The target is DNA-binding protein G5P: MHSGILIRGRILGSRTANRDNNSPQHILGVGIQKADGFGGTTQDVEQVKIPDQLVQSGVVNQINSLIGKLCEVPINVRSWSMNGKNGTSYTLSFESGIQEIEELIYVR

The starting minibinder is: GKRRYRLRFARNKDATEEEWEEIRDDVYDMFGSEVEEVDGELFATFEADDEDELRQDLKDLGEDFPNIEIFLELLQ

This is the structural model for those sequences.
């Protein structure tokens, strides 16, 4: 059983990565801001795979409406080892949706 | 020495679309451009020099995907 894991960051949008064998992969970009040590910031981008079923159900439209907004992105994480290689992938969860986070800014 | 192998991944009747999408993405991450999708099945060709380790890795992968059948063939 996978537990719920969230990436918190700004939605950058989605892109399609071609696969030579005809099944394109859809990828969500999530921006994570880091201080650069000089009073500015740099952005790290986390790539989150988007299951085809979620694309077919319209998640790309949701992602587009969220571009630039701070969100919590539910993911499944898989780690694998094969033939002397290893890796970790993040995949957008079927079980819950992307949630926009209100940036509470009190004037007072 | 290194030997060449071919993997074949197939769904049984109980496999879900989510399960298939997950293993397909893993297989592409593992084998890259050597992956072919043919008639609803996945194939990967690669070289390995430790068949015992490879078989253990495939067994571990199969435990994560009980409804995906994994076949390993030695190529000559």
């Amino acid at each position: 059983m996978h537990s719920g894991i969230l990436i918190r960051g700004r939605i950058l949008g989605s892109r399609t990565a071609n696969r030579d064998n005809n099944s394109p992969q859809h990828i969500l970009g999530v921006g994570i801001q880091k201080a650069d040590g000089f009073g500015g910031t740099t952005q790290d981008v986390e790539q989150v795979k988007i299951p085809d079923q979620l694309v077919q159900s319209g998640v790309v439209n949701q992602i587009n409406s969220l571009i630039g907004k701070l969100c919590e992105v539910p993911i499944n994480v898989r780690s694998w080892s094969m033939n002397g290689k290893n890796g970790t992938s993040y995949t957008l969860s079927f079980e819950s949706g992307i949630q926009e986070i209100e940036e509470l800014i009190y004037v007072r | 020495g290194k030997r060449r192998y071919r993997l074949r991944f197939a769904r049984n009747k109980d496999a879900t679309e989510e399960e298939w999408e997950e293993i397909r993405d893993d297989v592409y991450d593992m084998f890259g451009s050597e992956v072919e999708e043919v008639d609803g099945e996945l194939f990967a060709t690669f070289e390995a020099d430790d068949e015992d380790e490879l078989r253990q890795d495939l067994k571990d992968l199969g435990e994560d995907f009980p409804n995906i059948e994994i076949f390993l063939e030695l190529l000559q």

All structures and outcomes here are computed predictions, untested by experiment.

## Round 1

Binder Arg24 pairs with target Asp52, while binder Asp57 touches target Met82 and Asn83, and binder Asp64 and Phe65 meet target Arg78. What does p.Arg24Gln/p.Asp57Tyr/p.Asp64Tyr/p.Phe65Gln do?

It ranks far lower, with no reliable placement on the target, so the starting design remains the current lead. Removing two salt bridges may contribute.

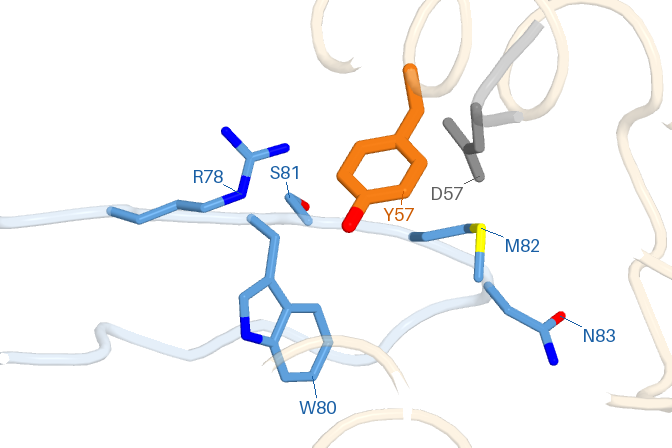
Binder p.Asp57Tyr, with the old side chain gray, the new orange, and target residues including Met82 and Asn83 blue. The close-ups each come from a single predicted structure, whose polar contacts are dashed; a bond that most other predictions lack is treated as absent in the text.

## Round 2

How about p.Glu18Ser/p.Met30Leu/p.Phe46Thr/p.Asp64Tyr? In order, the original residues contact target Phe94, the Trp80 and Met82 patch, Asn83, and Arg78.

The calculation strongly disfavors it and leaves the docking uncertain. Branched leucine may fit the patch less readily than flexible methionine, but four mutations share the result.

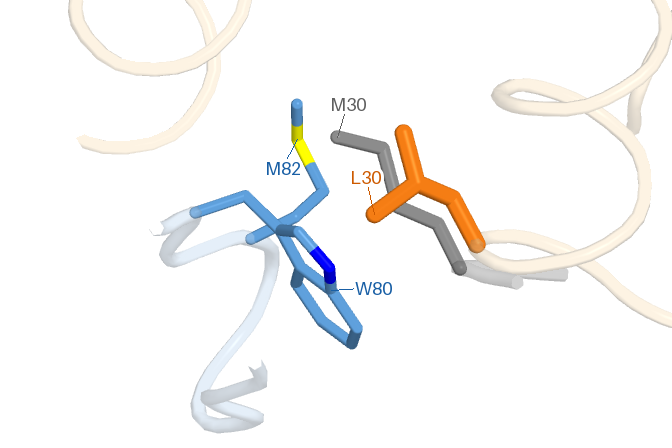
Binder p.Met30Leu with target Trp80 and Met82.

## Round 3

On the binder's first helix, Glu18 touches target Phe94, Glu21 target Pro51 through Gln53, and Tyr28 target Arg19. Binder strand residue Glu36 grazes target Asn21. Does p.Glu18Val/p.Glu21Leu/p.Tyr28Gln/p.Glu36Gln help?

It ranks lower. Binder Leu21 now rests on target Phe94, Gln28 hydrogen-bonds to target Arg19, and the other two make no lasting contact. Binder Arg24 loses its salt bridge to target Asp52, a plausible cost.

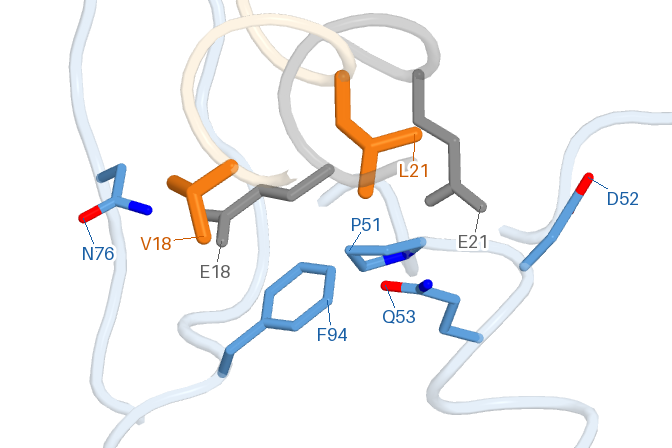
Binder p.Glu21Leu/p.Glu18Val with target Pro51, Asp52, Gln53 and Phe94.

## Round 4

Binder Glu21 and Asp57 both hydrogen-bond to target backbone, the first at Asp52 and Gln53, the second at Asn83. What follows from p.Glu21Asn/p.Asp57Leu?

A much poorer predicted binder results, without a dependable pose. Leucine's side chain cannot accept a hydrogen bond, which may matter at binder position 57.

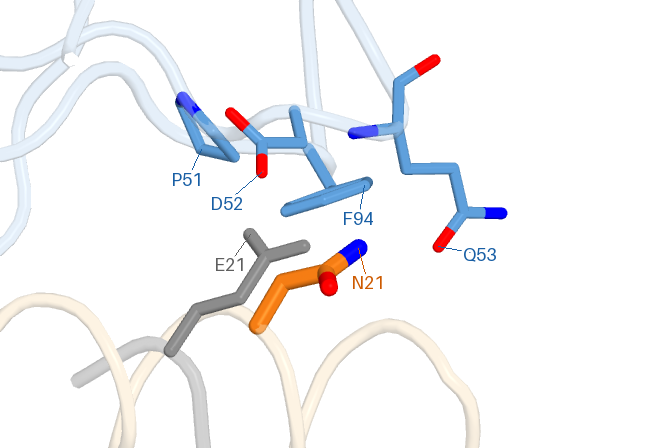
Binder p.Glu21Asn with target Pro51, Asp52 and Gln53.

## Round 5

Binder Glu17 and Glu21 contact the target around Gln53, while binder Glu36 and Leu54 brush target Asn21 and Met82, respectively. Where does p.Glu17Val/p.Glu21Lys/p.Glu36Asn/p.Leu54Pro land?

It ranks far lower, and its placement is unclear. Proline may disrupt the binder's second helix.

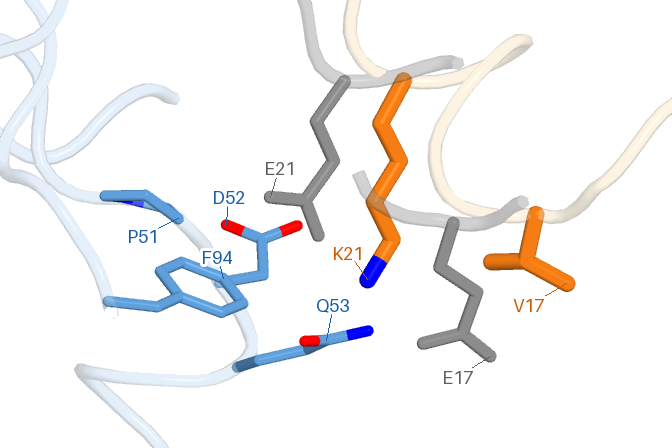
Binder p.Glu21Lys/p.Glu17Val with target Asp52 and Gln53.

## Round 6

Binder Arg24 bridges to target Asp52 but also neighbors the target's positive Arg19. Binder Glu47 bonds through its backbone to target Asn83. How does p.Arg24Glu/p.Glu47Ile fare?

It is predicted to be strongly deleterious, with no trustworthy complex. Repulsion from target Asp52 may outweigh any attraction to Arg19.

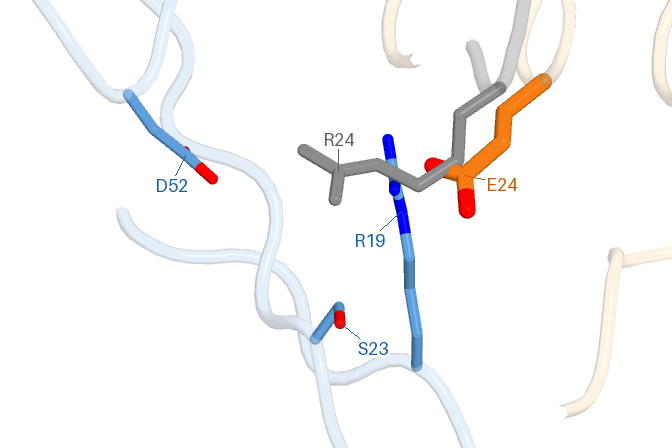
Binder p.Arg24Glu, overlaid on the earlier pose, with target Arg19 and Asp52.

## Round 7

What happens with p.Asp26Pro/p.Leu61Met, which replaces a salt bridge partner of target Arg78 and a leucine resting on target Met82?

The pair is computed to be highly unfavorable, leaving the pose unresolved. Proline removes the charge and probably distorts the first helix, since it lacks a backbone amide hydrogen.

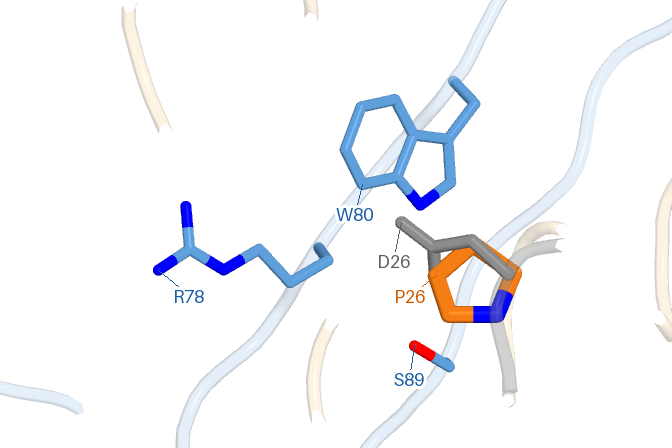
Binder p.Asp26Pro with target Arg78, Trp80 and Ser89.

## Round 8

Binder Asp29 pairs with target Lys49 and lies against Trp80. Binder Arg24, Val35 and Leu58 contact target Asp52, Asn21 and Met82, respectively. What would you expect of p.Arg24Asn/p.Asp29Trp/p.Val35Thr/p.Leu58Ile?

It is heavily disfavored by the calculation, which finds no convincing arrangement. Two salt bridge partners disappear, and the added tryptophan may crowd the interface.

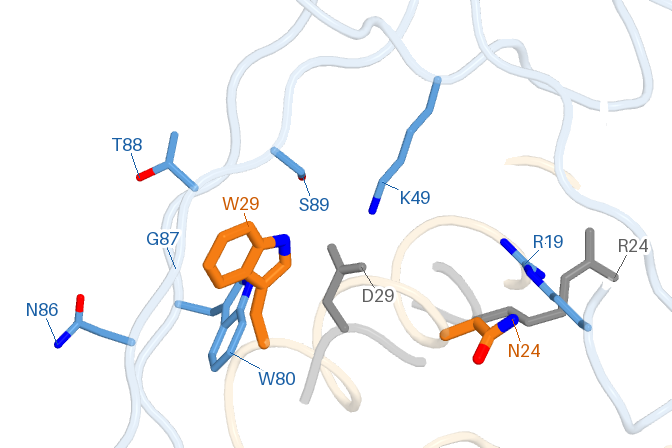
Binder p.Asp29Trp/p.Arg24Asn, overlaid on the earlier pose, with target Arg19, Lys49 and Trp80.

## Round 9

Binder Glu21 bonds to target Asp52 and Gln53, the binder's Val35 backbone to target Asn21, and binder Asp64 and Phe65 meet target Arg78. How does p.Glu21Ser/p.Val35Leu/p.Asp64Leu/p.Phe65Tyr compare?

It ranks far lower. Without a reliable pose, contacts cannot explain why.

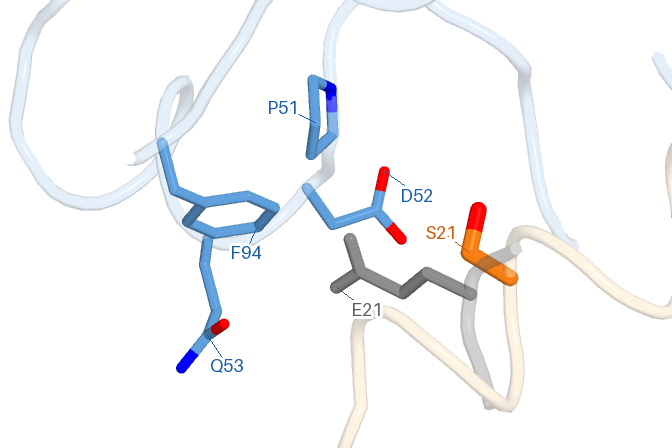
Binder p.Glu21Ser, overlaid on the earlier pose, with target Pro51, Asp52 and Gln53.

## Round 10

Glu37, on the binder's second strand, hydrogen-bonds to target Ser23, and binder Leu58 touches target Met82. What does shortening both, with p.Glu37Ser/p.Leu58Val, do?

The change is predicted to be highly deleterious, and docking becomes uncertain. The shorter side chains may not reach their partners.

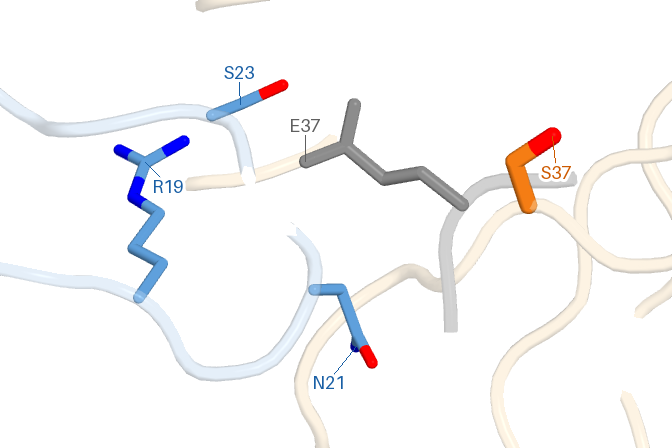
Binder p.Glu37Ser, overlaid on the earlier pose, with target Asn21 and Ser23.

## Round 11

Binder Glu21 bonds to target backbone while sitting near the target's negative Asp52. Binder Glu22 only skims target Asn76 and Arg78. What about p.Glu21Thr/p.Glu22Ile?

It ranks higher, and both mutations enter the current lead. Binder Thr21 keeps the contact with target Pro51 and hydrogen-bonds to Gln53, while binder Ile22 grazes target Arg78 and Thr91. Threonine may relieve repulsion while preserving a polar contact. However, earlier combinations that removed this charge all lost, and neither mutation is tested alone.

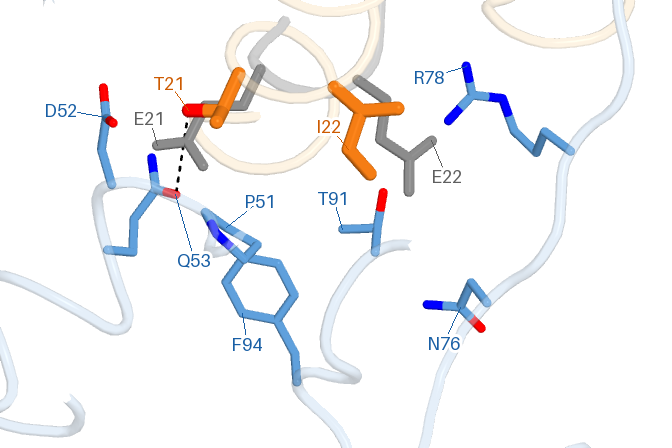
Binder p.Glu21Thr/p.Glu22Ile with target Pro51, Gln53, Arg78 and Thr91.

## Round 12

Binder Thr21 contacts target Pro51 and Gln53, and binder Met30 covers target Trp80 and Met82. The backbones of binder Val35 and Glu47 bond to target Asn22 and Asn83. Does p.Thr21His/p.Met30Tyr/p.Val35Glu/p.Glu47Ala help?

This is a much poorer predicted binder. The last three positions keep their partners, but binder His21 only brushes target Asp52 and Gln53, and binder Asp26 loses a salt bridge to target Lys49. Histidine may be too bulky here.

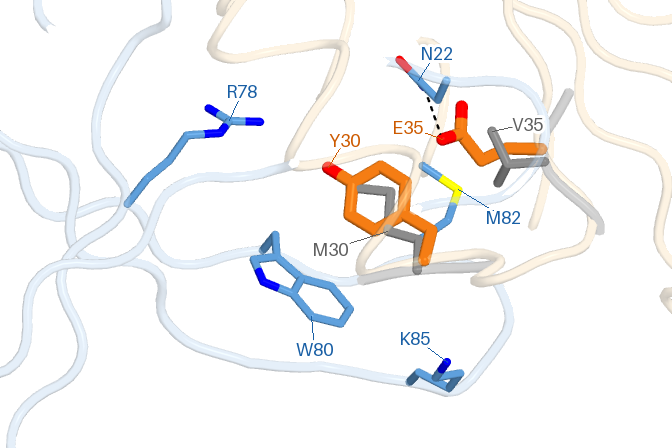
Binder p.Met30Tyr/p.Val35Glu with target Asn22, Trp80 and Met82.

## Round 13

Where does p.Asp25Val/p.Glu37Arg/p.Glu47Pro/p.Leu61Gly rank? In order, the original residues engage target Arg19 by a salt bridge, Asn22 and Ser23, Asn83, and Met82.

It ranks far lower, with no credible pose. Lost charge pairing, a strand proline and a helix glycine could each contribute.

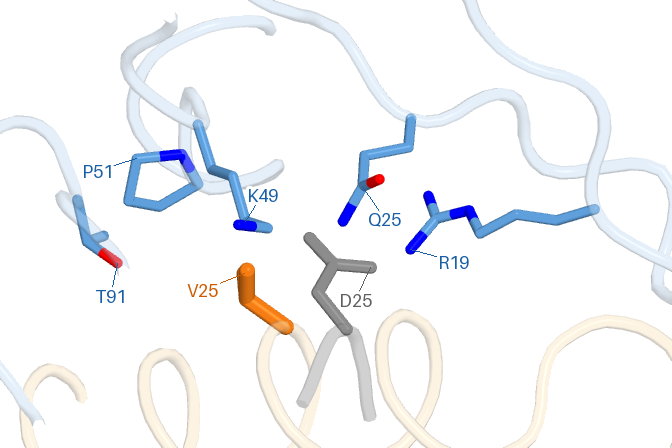
Binder p.Asp25Val with target Arg19, Gln25 and Lys49.

## Round 14

On the binder's second helix, Asp57 and Leu61 both touch target Met82, and the aspartate bonds to the target's Asn83 backbone. Does p.Asp57Leu/p.Leu61Val suit this patch?

The calculation strongly disfavors it and cannot place it reliably. As in round 4, losing the aspartate's hydrogen bond is a plausible cause.

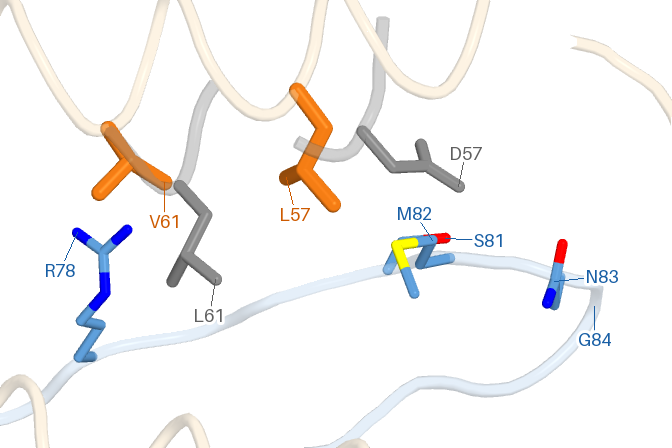
Binder p.Asp57Leu/p.Leu61Val with target Met82 and Asn83.

## Round 15

Binder Glu18 leans on target Phe94, and binder loop residue Val35 bonds through its backbone to target Asn22. What comes of p.Glu18Asn/p.Val35Asn?

It is computed to be unfavorable. Both asparagines keep those partners, so the cost may lie elsewhere: binder Glu17 and Thr21 lose hydrogen bonds to target Gln53, and binder Asp26 its bridge to target Lys49.

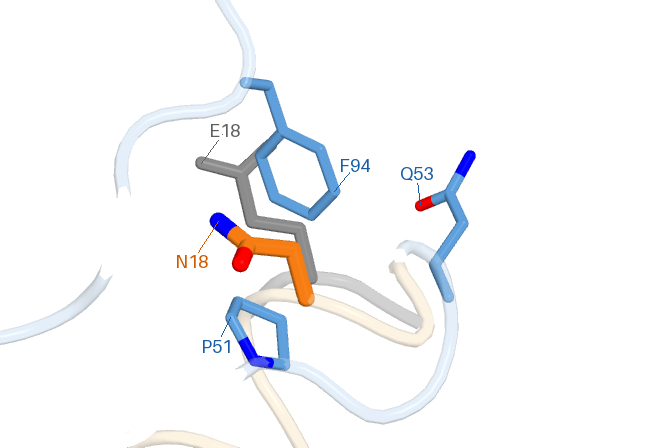
Binder p.Glu18Asn with target Gln53 and Phe94.

## Round 16

Binder Val35 and Glu47 hold target Asn22 and Asn83 through backbone bonds. Binder Asp64 now lacks a steady partner, while Phe65 touches target Arg78. How does p.Val35Leu/p.Glu47Leu/p.Asp64Ile/p.Phe65Tyr fare?

It is predicted to be beneficial, and all four mutations join the current lead. Both backbone bonds persist, binder Ile64 and Tyr65 lie against target Arg78, and binder Ile22 reaches target Phe94. Added nonpolar packing may explain the gain. Two of these mutations also appear in round 9, so context matters.

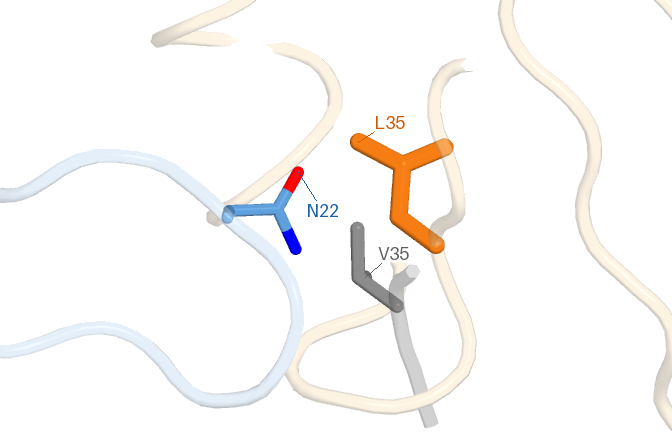
Binder p.Val35Leu with target Asn22.

## Round 17

Binder Asp29 pairs with target Lys49, binder Phe31 and Leu58 press on target Met82, and binder Gly32 grazes target Asn22. What does p.Asp29Asn/p.Phe31Tyr/p.Gly32Ser/p.Leu58Phe do?

It ranks far below the current lead, with uncertain docking. Neutralizing the aspartate or crowding target Met82 may be responsible.

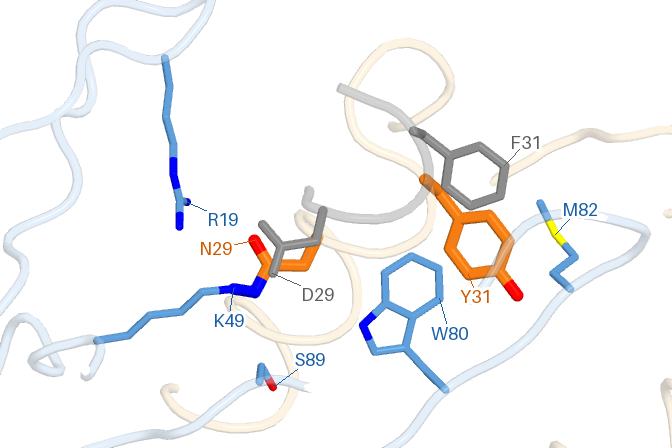
Binder p.Asp29Asn/p.Phe31Tyr with target Lys49, Trp80 and Met82.

## Round 18

What about p.Glu18Leu/p.Phe46Ile, replacing a helix residue against target Phe94 and a strand residue against target Asn83?

The pair is predicted to be strongly deleterious, and no dependable complex emerges. The lost aromatic ring may have supported the binder's fold or its fit against the target.

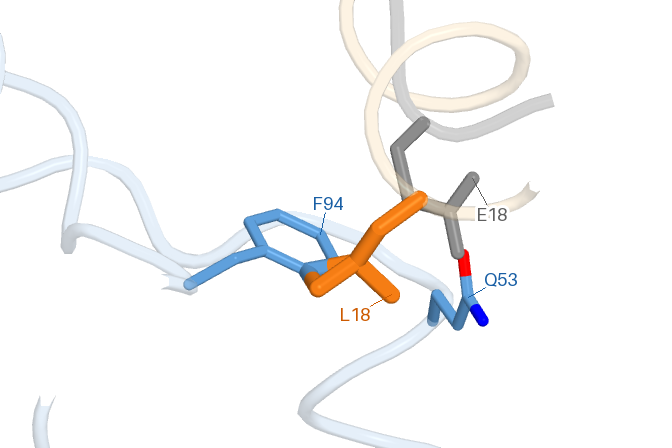
Binder p.Glu18Leu with target Gln53 and Phe94.

## What the predictions favor

The best design combines rounds 11 and 16 as p.Glu21Thr/p.Glu22Ile/p.Val35Leu/p.Glu47Leu/p.Asp64Ile/p.Phe65Tyr. It ranks far above the start and has a confidently predicted interface.

Its sequence is: GKRRYRLRFARNKDATEEEWTIIRDDVYDMFGSELEEVDGELFATFLADDEDELRQDLKDLGEIYPNIEIFLELLQ

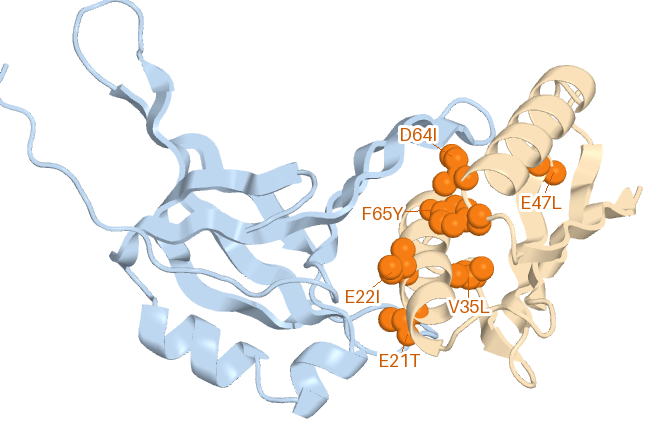
The final complex, with target pale blue, binder pale orange and mutated side chains as orange spheres.

The predictions favor complementary charges along the binder's first helix: Arg24 for target Asp52, Asp25 for target Arg19, and Asp26 and Asp29 for target Lys49. At binder position 21, they favor small, neutral threonine beside target Pro51 and Gln53.

They also favor hydrophobic binder residues Met30, Phe31, Leu58 and Leu61 around target Met82, and nonpolar or aromatic binder residues Ile22, Ile64 and Tyr65 against target Arg78. Target Asn83 is held by binder Phe46, Asp57 and the Leu47 backbone, and target Asn22 by the binder's Tyr28 and Leu35 backbone.

Combinations that introduce proline, replace binder Glu18, remove the first helix's salt bridges or reshape the cluster around target Met82 are all disfavored, although no mutation is tested alone.